Substitutions in an antibody Fv against a DUF6894 domain-containing protein

The target is a DUF6894 domain-containing protein from Nitrobacteraceae: MPKYHFEIVDGFRLEDPIGQDCSSDAQARDVAERMARQIAEDIQREDSARKVVVLDDHGGEVYKAQIDLAPEDDTPM

The starting Fv, numbered sequentially along each chain: VH: EVQLQQSGAELVKPGASVKLSCTSSGFKSTLVTIQWVKQRPEEGLEWIGRIDLFFGDIKYDPKFQGKATITVDTSSNTAYLQLNSLTSEDTALYYCTRTPLYPGLVPEYWGQGTLVTVSA VL: DIQMTQSPASLSASVGETVTITCRASGNIRNYLSWFQQKQGKSPQLLVYSASNLEDGVPSRFSGSGSGTQYSLKINSLQPEDFGTYYCQHSYSDSGTFGGGTKLEIK

A model of the two together, with the target as the first chain:
Amino acid sequence: MPKYHFEIVDGFRLEDPIGQDCSSDAQARDVAERMARQIAEDIQREDSARKVVVLDDHGGEVYKAQIDLAPEDDTPM
Amino acid sequence: EVQLQQSGAELVKPGASVKLSCTSSGFKSTLVTIQWVKQRPEEGLEWIGRIDLFFGDIKYDPKFQGKATITVDTSSNTAYLQLNSLTSEDTALYYCTRTPLYPGLVPEYWGQGTLVTVSA
Amino acid sequence: DIQMTQSPASLSASVGETVTITCRASGNIRNYLSWFQQKQGKSPQLLVYSASNLEDGVPSRFSGSGSGTQYSLKINSLQPEDFGTYYCQHSYSDSGTFGGGTKLEIK
């Protein structure tokens, strides 16, 4: 299985030196979105400066996920 | 506020097994590992292993392969450490932690420790 | 597997002195190193993460430094409440090995 690294970028780079096996780029993107969602919930705020960056095992960027709370604000009241 | 509450002290006989628990409250992030750490009386800290709550990976120090089994029940936010085939060398204080996968992202928490005494 | 060698094993110092504790890793751990303080009868408490970052609430007289295989914890202006045992731990690989500990006694 291809290996991917999930790193948090926020002016500093929180590295993932071990990485995780995912079956595809699509699965790695889904993992990154779930991770970004969990980070937003953990810190209880949105963080537009911070992202989860997915790297392949060669350091190539595959995806960026924004750290957002669940979109309530996409629905007018 | 976050608390890690560990199960109570155990007095067990050689050859038995014991299962220790570590329950967290006030913080339910899955971007953590649960580490288990052994400390024999008057001795240092020994890393037993960890379970990654987000990716599900489990790792053990080679000295604890076959001795220790780490599991979790996510519905109750409880991690477990099972110790098999107990000997006097297993008499120790056992700590659990909730350690962030990414250092500094969230605080690290330690339980109060569970004393296991193996006595014939 | 990466081994951690911590020194000294014990240390005596007076209030107001500066002390330094070191950890050497058998391989490059890329600043994935934490420092803990354990007071007698208590759980360990994190002081420093990622080699040089202070955990919230830790007095600024504590500082961590180093890179690669060599890391240090420095305590400036030692206070009576600083006595206890100090441990390093790496988290770079599939293991989380602790150093052997440094018992700090205040003269």

All structures here are computed, and each effect on binding is a judgment from a model's assessment of the interface, not a measurement.

The first candidate changes V to H at heavy-chain position 106, in CDR-H3, where the valine only grazes target D42. This is predicted to strengthen binding, and H106 enters the template, the best design so far. The histidine makes no lasting target contact, and heavy-chain F27 loses its packing against D42, so the contacts do not explain the gain.

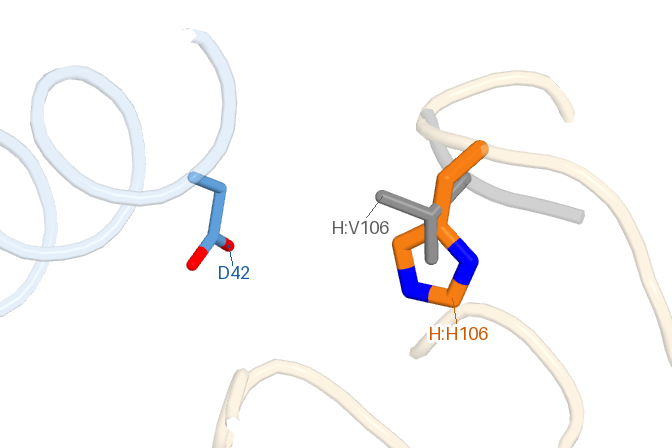
V to H at heavy-chain position 106 near target D42, with the old side chain gray, the new one orange and target residues blue. Throughout, dashed lines are the polar contacts of just the one model drawn; the text counts only contacts that most of the models share.

Next comes R to K at light-chain position 30, a CDR-L1 arginine that forms a salt bridge with target E15. Predicted binding is about the same, and the template keeps R30. Lysine retains the charge but has no persistent contact with the target, which suggests the bridge contributes little.

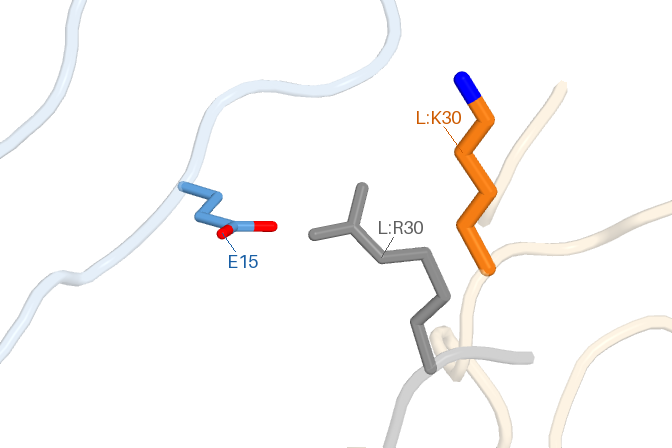
R to K at light-chain position 30, with target E15.

The third candidate combines F to L at heavy-chain position 54, D to G at heavy-chain position 57 and Y to N at light-chain position 92. F54 lies against V31, R34 and M35 on the target helix, D57 hydrogen-bonds to target Q20, and Y92 rests on target P17. Together they are predicted to weaken binding greatly, and the template stands. The model cannot place this Fv reliably. Losing aromatic surface and a polar partner at once is a plausible cause, but no single substitution can be blamed.

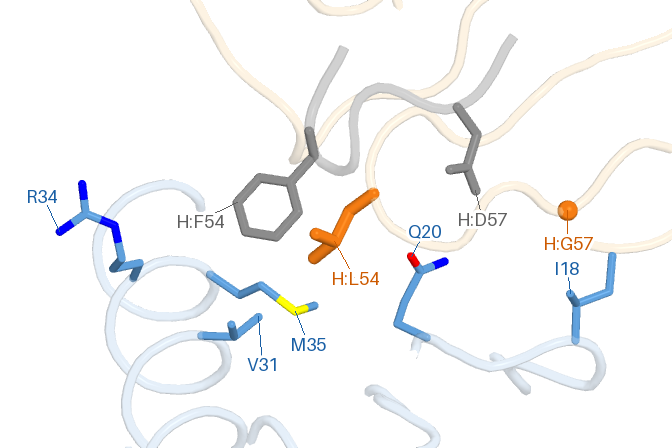
F to L at heavy-chain position 54 and D to G at 57, with target I18, Q20, V31, R34 and M35.

In CDR-H1, L to Q at heavy-chain position 31 replaces a leucine nestled against target M35, Q38 and I39. Binding is predicted to weaken sharply, so L31 stays. No dependable pose emerges. Glutamine is similar in size, so the likely problem is putting a polar amide against nonpolar methionine and isoleucine.

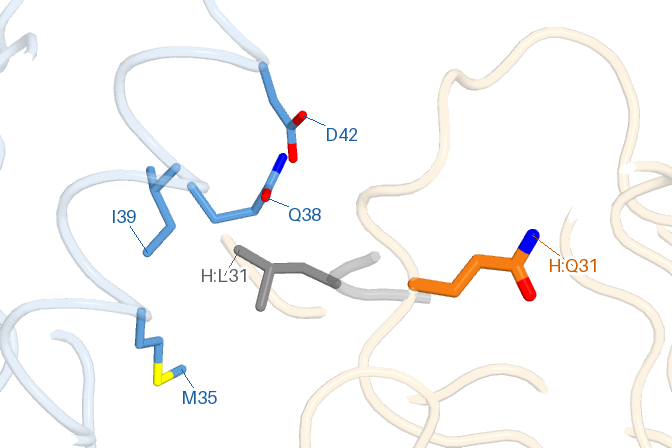
L to Q at heavy-chain position 31, with target M35, Q38, I39 and D42.

Another candidate makes T to S at heavy-chain position 99, H back to V at heavy-chain position 106, and S to Y at light-chain position 93. Neither heavy-chain residue holds a target contact, and S93 just brushes target I18. The set is predicted to weaken binding severely and is dropped. Its placement is uncertain. The reversion gives up an earlier gain and tyrosine may crowd the target loop, but the effects cannot be separated.

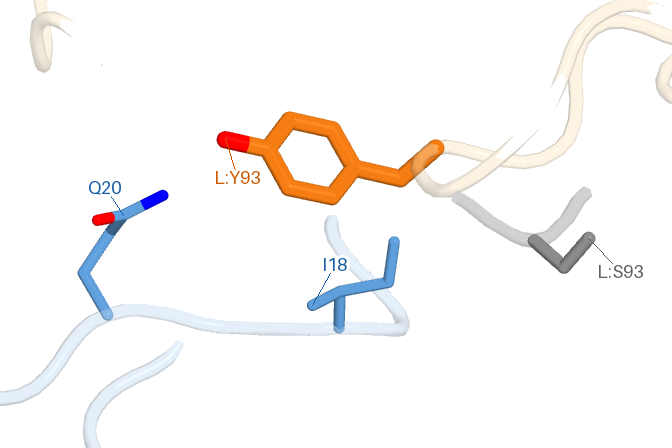
S to Y at light-chain position 93, laid onto the template's pose, with target I18 and Q20.

Y to F at heavy-chain position 102 removes the hydroxyl from a CDR-H3 tyrosine that hydrogen-bonds to the backbone of target F6 and packs among target I8, L14 and M35. This is predicted to weaken binding, and Y102 remains. Phenylalanine keeps I8 and M35 but loses the hydrogen bond and L14. Heavy-chain L31 and L105 also slip off target M35 and I8, respectively, although light-chain Y32 gains packing on target E15. The hydroxyl probably helps seat the ring in this hydrophobic site.

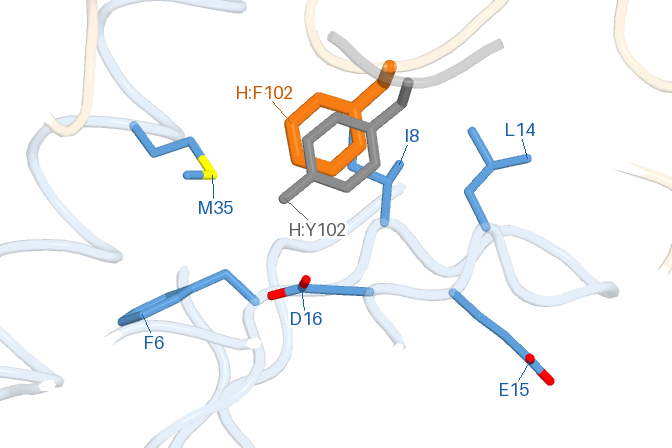
Y to F at heavy-chain position 102, with target F6, I8, L14, E15, D16 and M35.

Further along CDR-H3 is P to K at heavy-chain position 107, where the proline has no regular target contact. The substitution is predicted to strengthen binding, and K107 joins the template. Lysine also stays clear of the target, but heavy-chain F55 now packs on target V31 and heavy-chain Y102 on target F6. Releasing proline's backbone constraint may let the loop settle differently, or the positive charge may suit this acidic target.

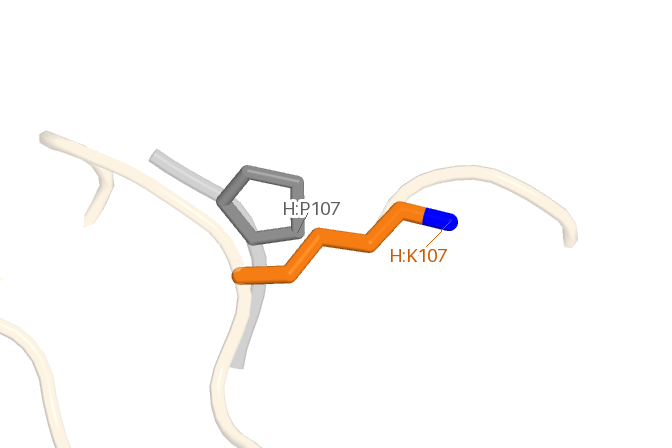
P to K at heavy-chain position 107, with no target residue close enough to draw.

N to K at light-chain position 53 alters a CDR-L2 residue that does not engage the target. The prediction shows essentially no change in binding, and N53 is kept. This lysine finds no partner either, so added positive charge does not appear to help everywhere.

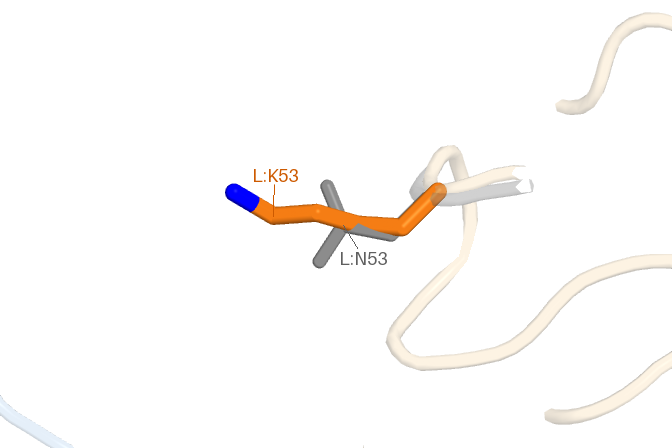
N to K at light-chain position 53, with no target residue in drawing range.

The next candidate brings together D to N at heavy-chain position 57, K to H at heavy-chain position 59 and S to M at light-chain position 93. In the current template, D57 only skims target Q20, K59 has no stable contact, and S93 is marginally in touch with target I18. The combination is predicted to strengthen binding, and all three are carried forward. N57 hydrogen-bonds to Q20, M93 packs on target P17 and I18, and H59 has no direct role in the contacts. The recently gained heavy-chain F55 and Y102 contacts with target V31 and F6 disappear. Amide pairing and a flexible hydrophobic side chain both make chemical sense here, though neither can be credited alone.

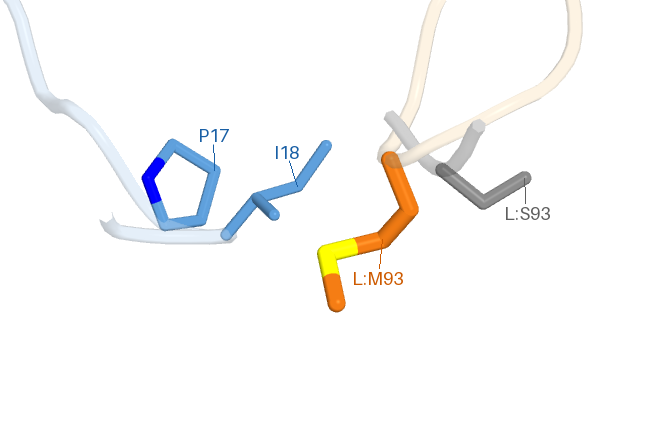
S to M at light-chain position 93, with target P17 and I18.

S to R at heavy-chain position 29 is then tried with F to V at heavy-chain position 54 and Y to N at light-chain position 92. S29 hydrogen-bonds to target D42, F54 covers target V31, R34 and M35, and Y92 leans on target P17. A large weakening of binding is predicted, leaving the template as it is. There is no trustworthy pose to inspect. Arginine may not fit where serine does, and shrinking the aromatics probably costs packing, but their shares are unknown.

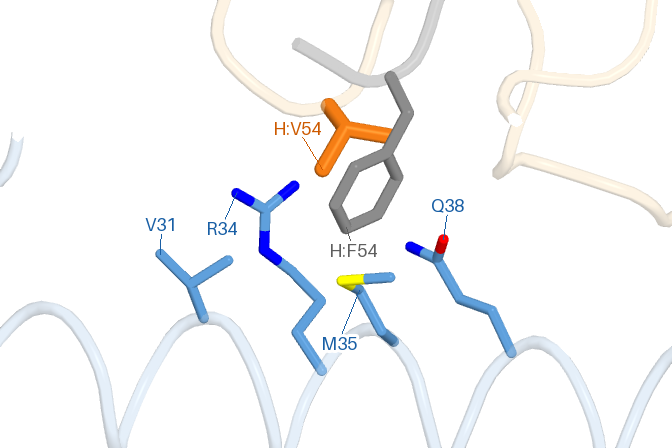
F to V at heavy-chain position 54, with target V31, R34, M35 and Q38.

The following candidate has H back to K at heavy-chain position 59, and Y to F at both heavy-chain position 102 and light-chain position 32. H59 has no consistent target contact, Y102 bonds to the target F6 backbone amid I8, L14, E15 and M35, and Y32 sits on target P17. These are predicted to weaken binding substantially, and none is adopted. F102 packs on F6, I8, L14 and M35 without the hydrogen bond, F32 touches E15 and P17, and K59 still has no partner. Heavy-chain T30 loses its hydrogen bond to target Q38, while heavy-chain F55 and light-chain D94 gain packing on target V31 and I18. Extra packing seemingly fails to replace the polar contacts. F102 was unfavorable alone, but may not account for the whole drop.

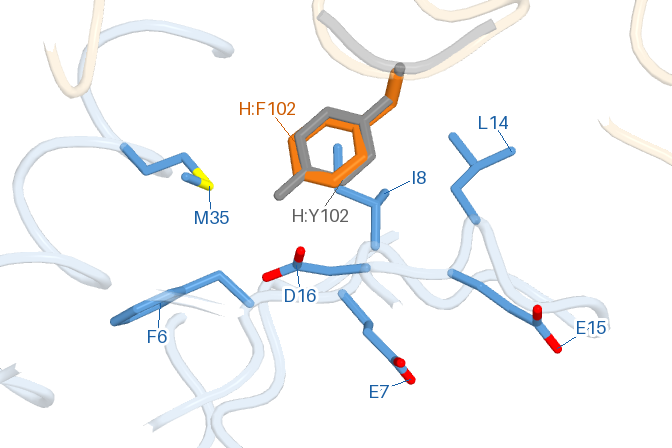
Y to F at heavy-chain position 102, with target F6, E7, I8, L14, E15, D16 and M35.

On its own, Y to K at light-chain position 32 replaces the ring lying on target P17. It is predicted to weaken binding, so the template retains Y32. Lysine forms a salt bridge with target E15, but both this position and light-chain Y92 lose P17. Covering the proline appears to be worth more than an exposed charge pair.

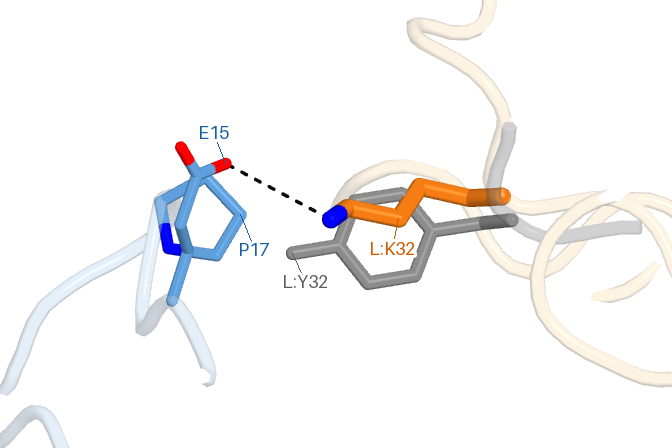
Y to K at light-chain position 32, with target E15 and P17.

S to R at heavy-chain position 29 returns, now with F to L at heavy-chain position 55 and Y to R at light-chain position 92. The old residues supply the hydrogen bond to target D42, packing on target F6, Q20 and M35, and packing on target P17, respectively. Binding is predicted to weaken drastically, and the candidate is set aside. The model settles on no clear pose. Loss of aromatic packing is again a possible cause, confounded with the new arginines.

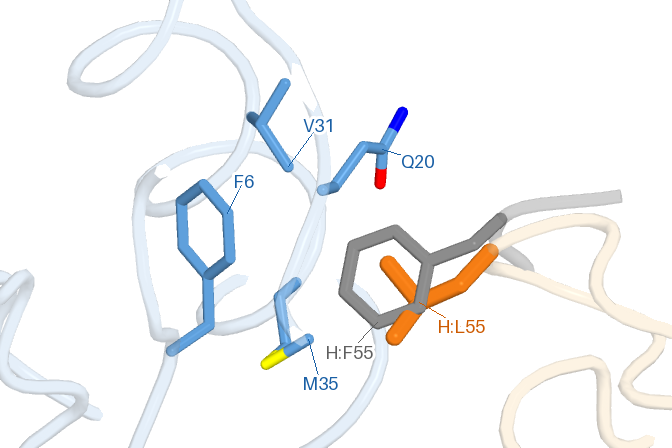
F to L at heavy-chain position 55, with target F6, Q20, V31 and M35.

Y to W at heavy-chain position 102 enlarges the ring that bonds to the target F6 backbone and touches target I8, L14, E15 and M35. The swap is predicted to weaken binding greatly, and tyrosine stays. Tryptophan keeps the hydrogen bond and packs on F6, I8, L14 and M35. Heavy-chain F55 gains target V31, while heavy-chain L31 loses M35. These shifts hardly explain so large a drop. Taken with phenylalanine, the result suggests the site needs tyrosine's shape as well as a donor.

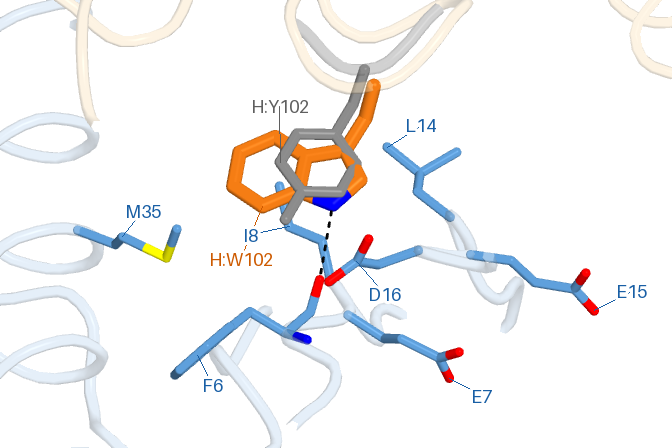
Y to W at heavy-chain position 102, with target F6, E7, I8, L14, E15, D16 and M35.

Y to H at light-chain position 32 puts a smaller ring in place of the one on target P17. Predicted binding holds about level, and the template is unchanged. Histidine trades the proline contact for a hydrogen bond to target E15. Unlike lysine, it leaves light-chain Y92 on P17, which may be why it is tolerated.

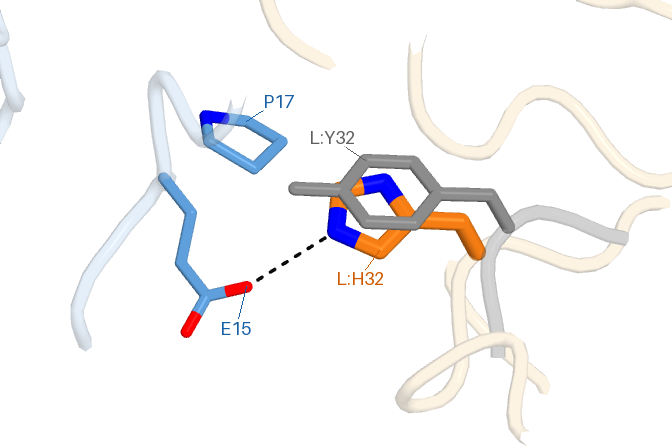
Y to H at light-chain position 32, with target E15 and P17.

The best design overall carries heavy-chain N57, H59, H106 and K107 with light-chain M93. It has a confidently modelled interface and is predicted to bind far more strongly than the start.

Its sequence: VH: EVQLQQSGAELVKPGASVKLSCTSSGFKSTLVTIQWVKQRPEEGLEWIGRIDLFFGNIHYDPKFQGKATITVDTSSNTAYLQLNSLTSEDTALYYCTRTPLYPGLHKEYWGQGTLVTVSA VL: DIQMTQSPASLSASVGETVTITCRASGNIRNYLSWFQQKQGKSPQLLVYSASNLEDGVPSRFSGSGSGTQYSLKINSLQPEDFGTYYCQHSYMDSGTFGGGTKLEIK

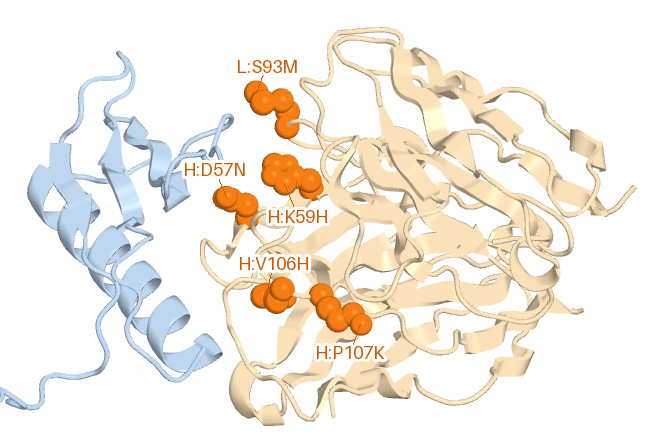
The whole final complex, with the target pale blue, the Fv pale orange and side chains that differ from the start as orange spheres.

For this target, the predictions favor hydrophobic coverage of the helix around M35 and the adjoining strand. The clearest preferences are heavy-chain Y102, which reaches the target F6 backbone and fares better than phenylalanine or tryptophan, and heavy-chain L31, where polar glutamine is best avoided. Heavy-chain F54, F55 and L105 complete this packing, though the phenylalanines were only changed in combinations and L105 was never varied. At the rim, the favored design uses small neutral polar residues, heavy-chain S29, T30 and N57, for target D42, Q38 and Q20.

On the target loop at P17 and I18, the predictions favor light-chain Y92 and M93, both judged only in combinations, with tyrosine or histidine at light-chain position 32. Salt bridges to target E15 appear to offer little, especially at the cost of P17 packing, and replacing several contact residues at once tends to fare badly. Heavy-chain H106 and K107 show that predicted gains can also come from CDR-H3 residues with no steady hold on the target.